# An antibody Fv against Rho GTPase-activating protein 12

## The starting design and its site

The starting design was an antibody Fv placed against a site made mostly of strands and loops on Rho GTPase-activating protein 12 from Heterocephalus glaber. All structures and binding outcomes here came from computation, and none was measured.

Target sequence, possibly a single domain: MKMADRSRKTVPGQVYIEVEYDYEYEAKDRKVVIKQGERYILVKKTNDGWWQVKPDENAKAFYVPAQYVKELTSET

Starting design: VH: EVQLQQSGADLVKPGASVKLSCTASGFTFNILDMHWVKQRPEQGLEWIGRIILIIGSTKYDPKFQGKATITTDTSSNTAYLQLSSLTSEDTAVYYCASQNFLGEPQEWYWGQGTSVTVSS VL: DIQMTQSPASLSASVGETVTITCRASGNIDDDLAWYQQKQGKSPQLLVYSASNLADGVPSRFSGSGSGTQYSLKINSLQPEDFGSYYCQHPGFNTTTFGGGTKLEIK

In silico complex, binder last:
Amino acid sequence: MKMADRSRKTVPGQVYIEVEYDYEYEAKDRKVVIKQGERYILVKKTNDGWWQVKPDENAKAFYVPAQYVKELTSET
Amino acid sequence: EVQLQQSGADLVKPGASVKLSCTASGFTFNILDMHWVKQRPEQGLEWIGRIILIIGSTKYDPKFQGKATITTDTSSNTAYLQLSSLTSEDTAVYYCASQNFLGEPQEWYWGQGTSVTVSS
Amino acid sequence: DIQMTQSPASLSASVGETVTITCRASGNIDDDLAWYQQKQGKSPQLLVYSASNLADGVPSRFSGSGSGTQYSLKINSLQPEDFGSYYCQHPGFNTTTFGGGTKLEIK
């Protein structure tokens, strides 16, 4: 059994979140799905309820409920 | 998209309180941010405050601290604005507006407005 | 807190003219600016979001531009239905700020 290597997705100096609870919603022409254990770049804590995140530097950002994610501590 | 229906006009006496309602439909209420905006006759738009429904958090412009209270009833998809200790300065149209972070958060959807008249 | 200074406060123009309304922010707002139109007795209607994106159904004679602290709404070839009030808005992080408004009247 192969464990997910979450450390391979992080870049020193970038802040990441990890999804704590599954969540999905539809916005306009797309469905957004986040699954427990997934990691995203934290772009901005937009307000206390909504954080902006993205999958990688070149991807489009989207919003997630802050209570469904946790901010990861950098290891440098 | 989101549709907001506001309560009807109120004529009230100085010193009283009034509670305005804003009922949302056509979207999931709990994930909206809800705003209240004041407009006095022939004047501009003044932001009163907002509630972030997913966490139940309110914030007010300092000018409205102690004057305005925002509450909600999630079972009826309704946000409320209570105004206390009314004076003639409170005579205005009051709008509710919704902000949806699952869509375009800068694209607000507005209610039709509620006229409040404070007369002695 | 970001303060929004909108000018002019009032503007008289004729049908067919081109007008420009400006908003200046007290600090950099990174295109986080919307423009609204409000006709007498009606709710505000979104015209532009993110400084330059037209909202659905808004005629192409409207355009938004600017960056940093300086933003403009331009209305080319004014039509009779364009007269009314205009507001800029900075939606902000946890608060929102409206400009003071511009009343656009027929000359």

Numbering is sequential along each chain. Binder residues are marked heavy-chain or light-chain, and unmarked residues belong to the target.

The interface centred on the target's N47 and W50. In CDR-H1, heavy-chain D33 hydrogen-bonded to both, and heavy-chain I31 lay against W50. In CDR-H2, heavy-chain I52, I54 and I55 together covered N47 through W50 and reached P65. In CDR-H3, heavy-chain F101, L102 and P105 spread over Y25, A27, T46, W50 and Y63. Light-chain F93 touched K45, T46 and N47, and light-chain N94 also met N47.

Each trial mutated the baseline, meaning the best design up to that point.

## CDR-H3 against W50 and Y63

Trial 1 made heavy-chain F101->L, replacing a ring that rested on T46, W50 and Y63. Under this mutation, the interface was predicted to become weaker. The leucine kept W50 and Y63 but lost T46, and heavy-chain I55 came away from G49. A flat ring probably suited these two aromatic target residues better than a branched aliphatic group did.

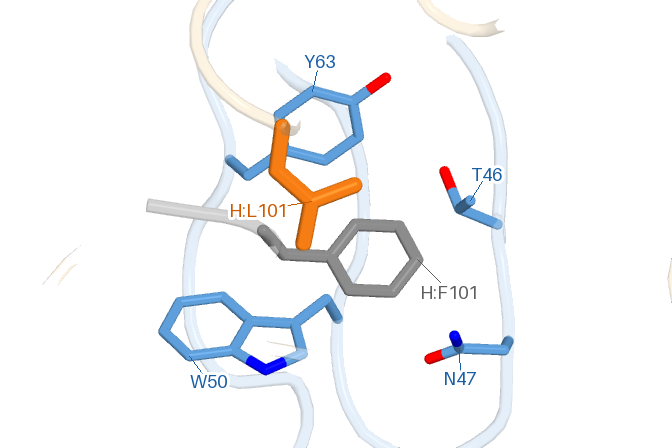
Heavy-chain F101->L beside T46, N47, W50 and Y63, with the old side chain in gray, the new one in orange and target residues in blue. These views use one predicted model apiece and draw its polar contacts as dashes; some don't hold up in repeat predictions, and the text doesn't count them.

Trial 2, heavy-chain F101->S, put a small polar group in place of the same ring on T46, W50 and Y63. In the prediction, this mutant looked like a step backward. It could not be placed on the target with confidence, so its contacts were unknown. Serine presumably left the aromatic surface uncovered.

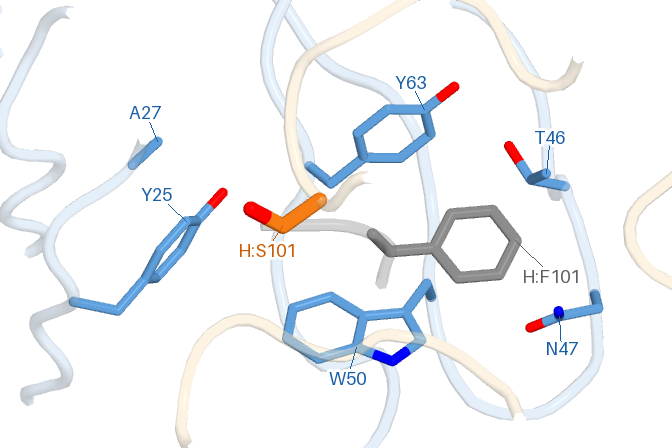
Heavy-chain F101->S with the target's Y25, A27, T46, N47, W50 and Y63.

## CDR-H1 and CDR-H2 around N47

Trial 3 introduced heavy-chain D33->F, where the aspartate had hydrogen-bonded to N47 and W50. The mutation greatly weakened predicted binding, and no reliable pose emerged. A phenyl ring could make neither hydrogen bond, and its bulk may also have crowded the site.

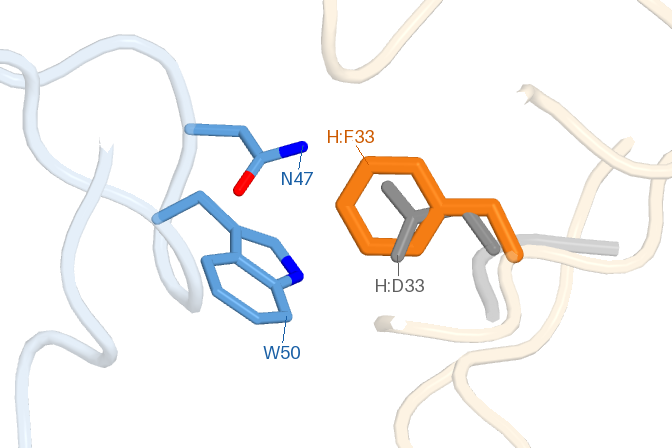
Heavy-chain D33->F near N47 and W50, with the variant laid onto the earlier design's pose.

Trial 4 tested heavy-chain I52->E, at an isoleucine that leaned on N47. With glutamate introduced, binding was expected to weaken sharply. The arrangement of the complex was uncertain. One plausible cause was the cost of burying a charge where a nonpolar group had been, close to the acidic heavy-chain D33 and the target's D48.

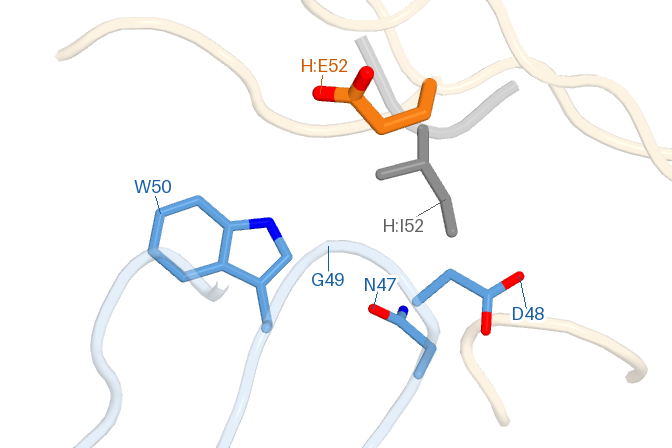
Heavy-chain I52->E overlaid on the earlier design's pose, with N47, D48, G49 and W50.

Trial 5, heavy-chain D33->N, exchanged the carboxylate that bonded to N47 and W50 for an amide. Under this mutation, the modelled interface became far weaker, with no dependable binding geometry. Asparagine is nearly the size of aspartate, so bulk alone could not explain the sensitivity of this position. It appeared to need the charge, or both acceptor oxygens.

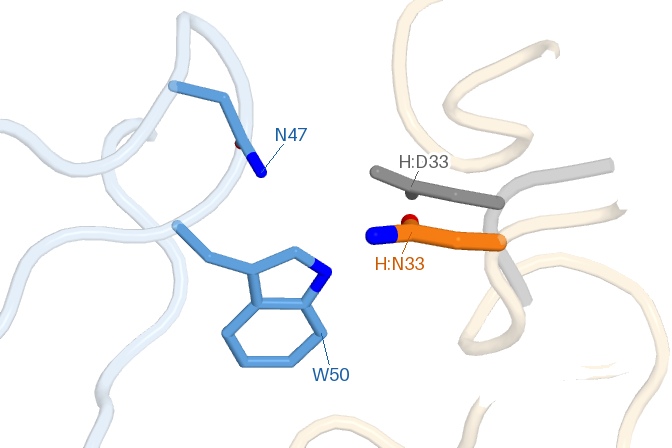
Heavy-chain D33->N beside the target's N47 and W50.

Trial 6 made heavy-chain I55->T, at a side chain lying over D48 and G49. The mutant looked like a setback for predicted binding, and its position on the target was unresolved. Threonine kept the branching but was shorter and more polar. It may have covered the exposed backbone around G49 less well.

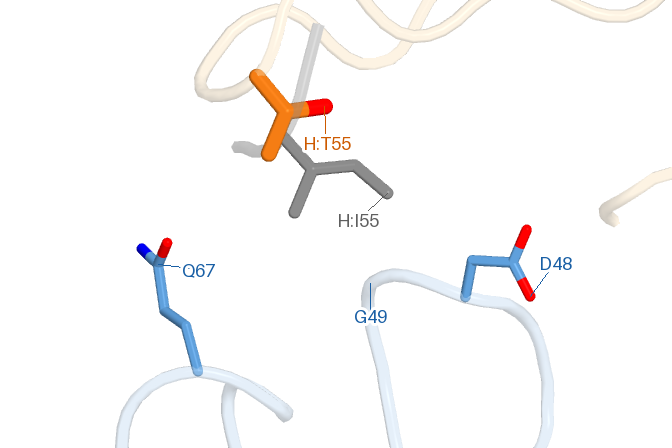
Heavy-chain I55->T placed on the earlier design's pose, with D48, G49 and Q67.

Trial 7 introduced heavy-chain S57->D at a CDR-H2 serine with no consistent target contact. The mutation weakened computed binding. The aspartate found no lasting partner either, and the Fv adopted a different pose. Direct contacts did not explain the result.

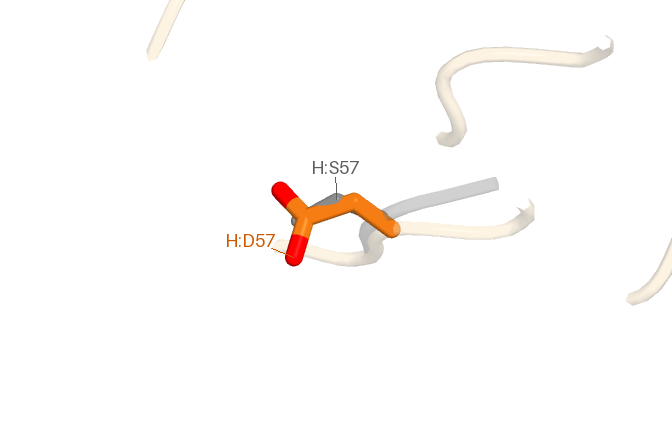
Heavy-chain S57->D, with the old binder laid onto the new pose and no target residue close enough to draw.

## CDR-H3 beside Y63, Y25 and A27

Trial 8 tested heavy-chain P105->S, at a proline that sat against Y63. With serine introduced, binding was predicted to stay about the same, and the starting design remained the baseline. The serine only grazed Y63, which suggested that close packing from this position contributed little.

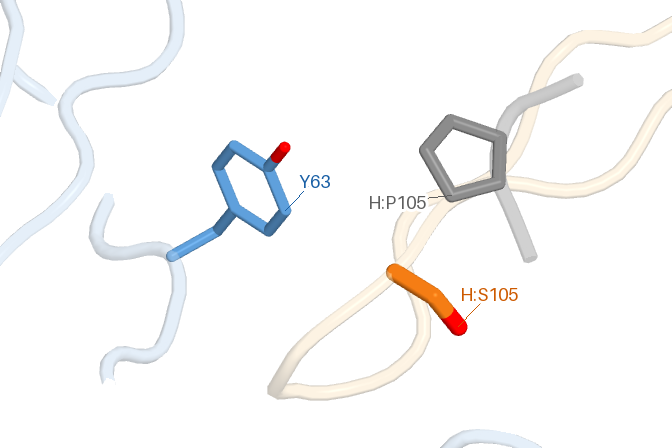
Heavy-chain P105->S beside Y63, with the old binder superimposed on the new pose.

Trial 9, heavy-chain L102->S, replaced a leucine in contact with Y25 and A27. Under this mutation, the predicted interface became stronger, and the mutant became the baseline. The serine made only light contact with A27, while heavy-chain I55 gained a contact with Q67. Removing bulk may have let the Fv settle better elsewhere, even at the price of a hydrophobic contact.

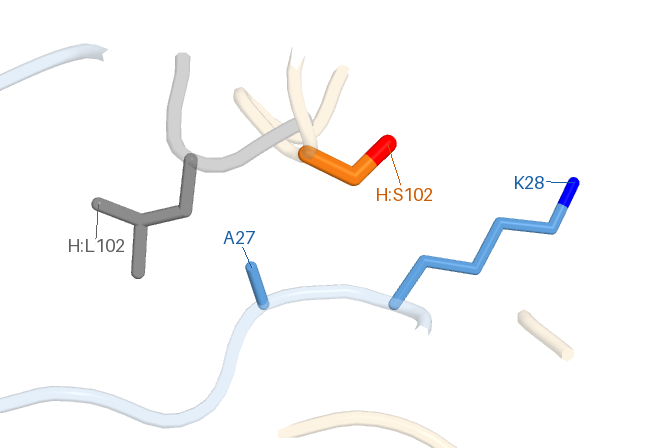
Heavy-chain L102->S near A27 and K28, with the old binder laid onto the new pose.

Trial 10 made heavy-chain Q106->F, at a glutamine that had no stable contact with the target. In the prediction, this mutant looked like a wash, and it was not kept. The ring just brushed Y63, probably burying too little surface to matter.

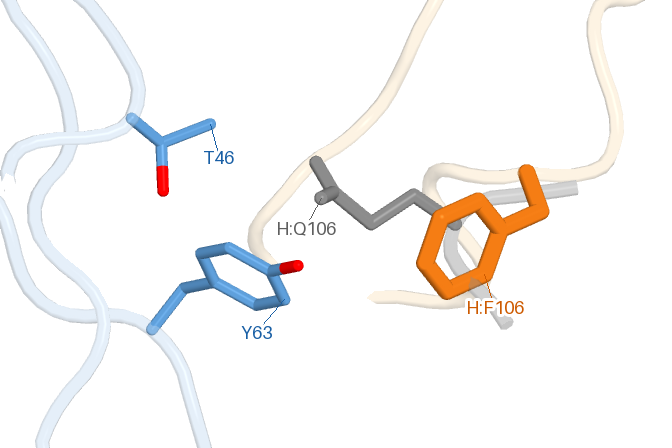
Heavy-chain Q106->F with the target's T46 and Y63.

Trial 11 introduced heavy-chain S102->W in place of the serine that skimmed A27. The mutation weakened predicted binding, so serine stayed. Tryptophan lay against Y25 and A27 and added a backbone hydrogen bond to R30. Both it and leucine touched more of the target than serine yet fared worse, suggesting that bulk here compromised the overall fit.

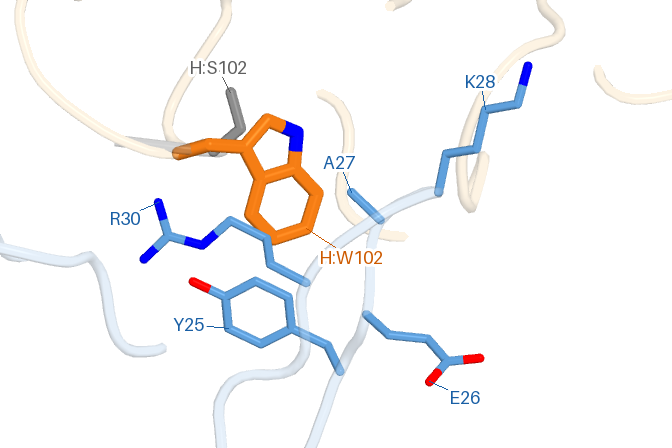
Heavy-chain S102->W with Y25, E26, A27, K28 and R30.

## CDR-H2 and CDR-H3 around W50

Trial 12 tested heavy-chain I54->L, at an isoleucine nestled against G49, W50 and P65. With leucine introduced, binding was expected to weaken, and the baseline stood. Leucine kept W50 and P65 but lost G49. Heavy-chain D33 also lost its hydrogen bond to W50, and heavy-chain I55 left Q67. Because the two side chains are isomers, shape was the likely cause, with branching near the backbone fitting better beside G49.

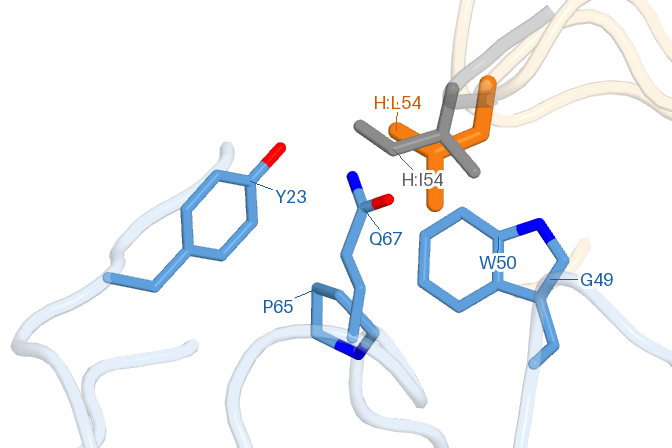
Heavy-chain I54->L among Y23, G49, W50, P65 and Q67.

Trial 13, heavy-chain F101->Y, added a hydroxyl to the ring that touched T46, W50 and Y63. Under this mutation, the computed interface became stronger, and the tyrosine joined heavy-chain S102 in the baseline. It kept W50 and Y63, gave up T46 and hydrogen-bonded to N47. The gain probably came from adding that bond while preserving the aromatic packing. The heavy-chain D33 bond to W50 and the heavy-chain I55 contact with Q67 disappeared here too, so neither seemed essential.

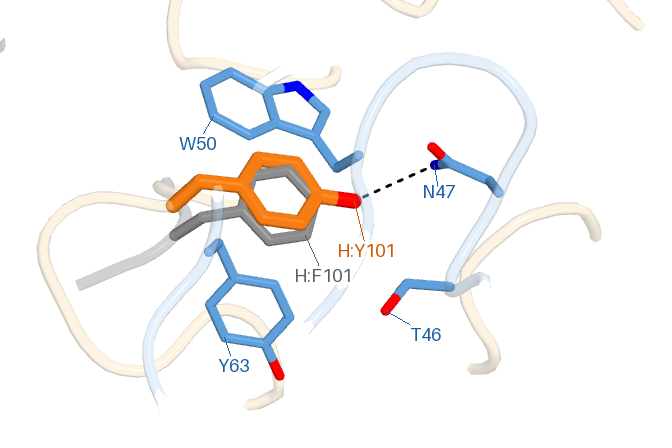
Heavy-chain F101->Y with T46, N47, W50 and Y63.

Trial 14 made heavy-chain Y101->I, replacing the tyrosine that bonded to N47 and rested on W50 and Y63. In the prediction, the mutant looked like a large step backward, and tyrosine was retained. Isoleucine still reached W50 and Y63 but made no bond to N47. Contacts from heavy-chain S102 to Y25 and from heavy-chain P105 to Y63 were also lost. The tyrosine may therefore have helped seat the rest of CDR-H3.

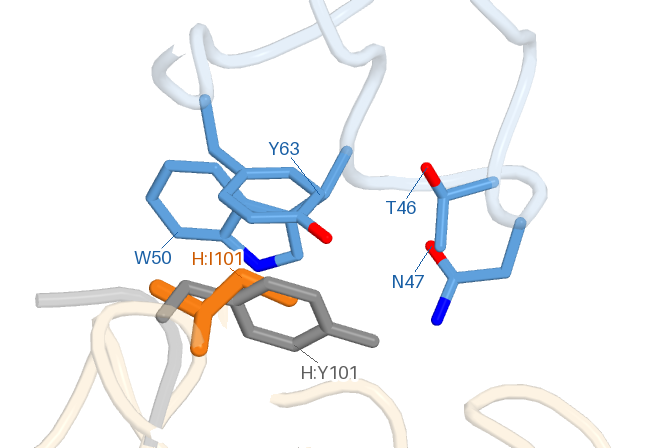
Heavy-chain Y101->I with T46, N47, W50 and Y63.

## CDR-H1 at the rim of the interface

Trial 15 introduced heavy-chain F27->L, at a phenylalanine with no persistent target contact. The mutation strengthened predicted binding and was carried forward. Leucine did not steadily engage the target either, and heavy-chain S102 lost its contact with A27. The contacts did not account for the gain, although a change in how CDR-H1 was supported was possible.

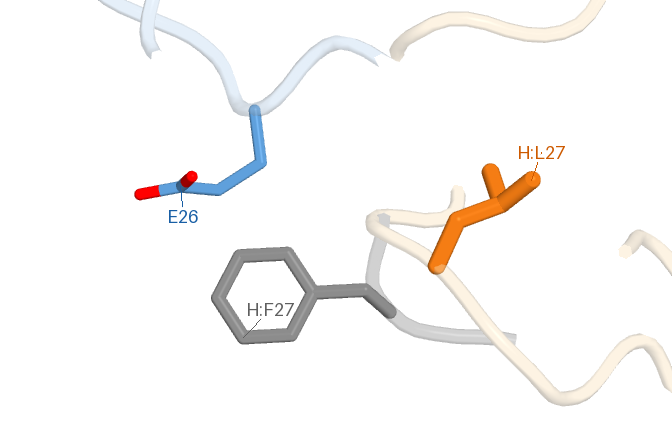
Heavy-chain F27->L with the target's E26.

## The whole interface

The best design carried heavy-chain F27->L, F101->Y and L102->S. Its predicted binding was far better than that of the starting design, and its interface was modelled with confidence.

Final design: VH: EVQLQQSGADLVKPGASVKLSCTASGLTFNILDMHWVKQRPEQGLEWIGRIILIIGSTKYDPKFQGKATITTDTSSNTAYLQLSSLTSEDTAVYYCASQNYSGEPQEWYWGQGTSVTVSS VL: DIQMTQSPASLSASVGETVTITCRASGNIDDDLAWYQQKQGKSPQLLVYSASNLADGVPSRFSGSGSGTQYSLKINSLQPEDFGSYYCQHPGFNTTTFGGGTKLEIK

In this complex, heavy-chain D33 and Y101 both hydrogen-bonded to N47, and light-chain F93 added a backbone hydrogen bond to the same residue while resting on T46. Heavy-chain I31 and S102 touched Y25. Heavy-chain I55 again reached Q67, while heavy-chain I54 no longer met P65.

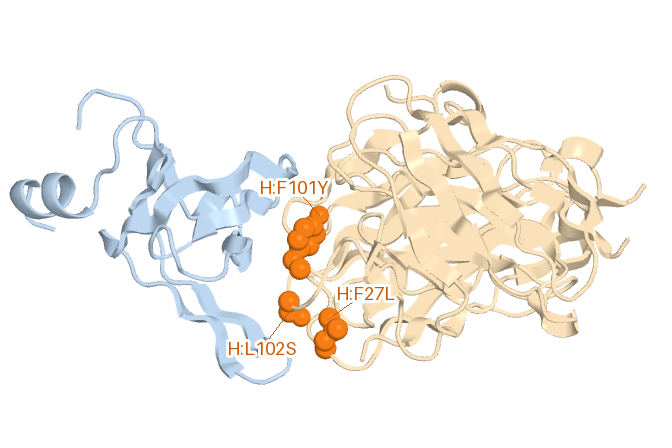
The whole final complex, with the target in pale blue, the binder in pale orange and the side chains that differ from the start as orange spheres.

## What the target wanted from a binder

The predictions favored hydrogen bonds to N47 combined with close packing on W50 and Y63. Aspartate was strongly preferred at heavy-chain position 33, where even asparagine could not stand in. Heavy-chain position 101 did best with an aromatic ring, especially a tyrosine able to reach N47. Along the target's N47 to W50 stretch, isoleucines at heavy-chain positions 52, 54 and 55 each beat the one alternative tried.

Toward the edges, the predictions favored a small serine at heavy-chain position 102 and, for unclear reasons, leucine at heavy-chain position 27. Heavy-chain positions 105 and 106 each tolerated a substitution without benefit.

The predictions argued against aliphatic or small residues at heavy-chain position 101, bulk at heavy-chain position 102, added negative charge in CDR-H2, and changes to the shape or polarity of that loop's isoleucines.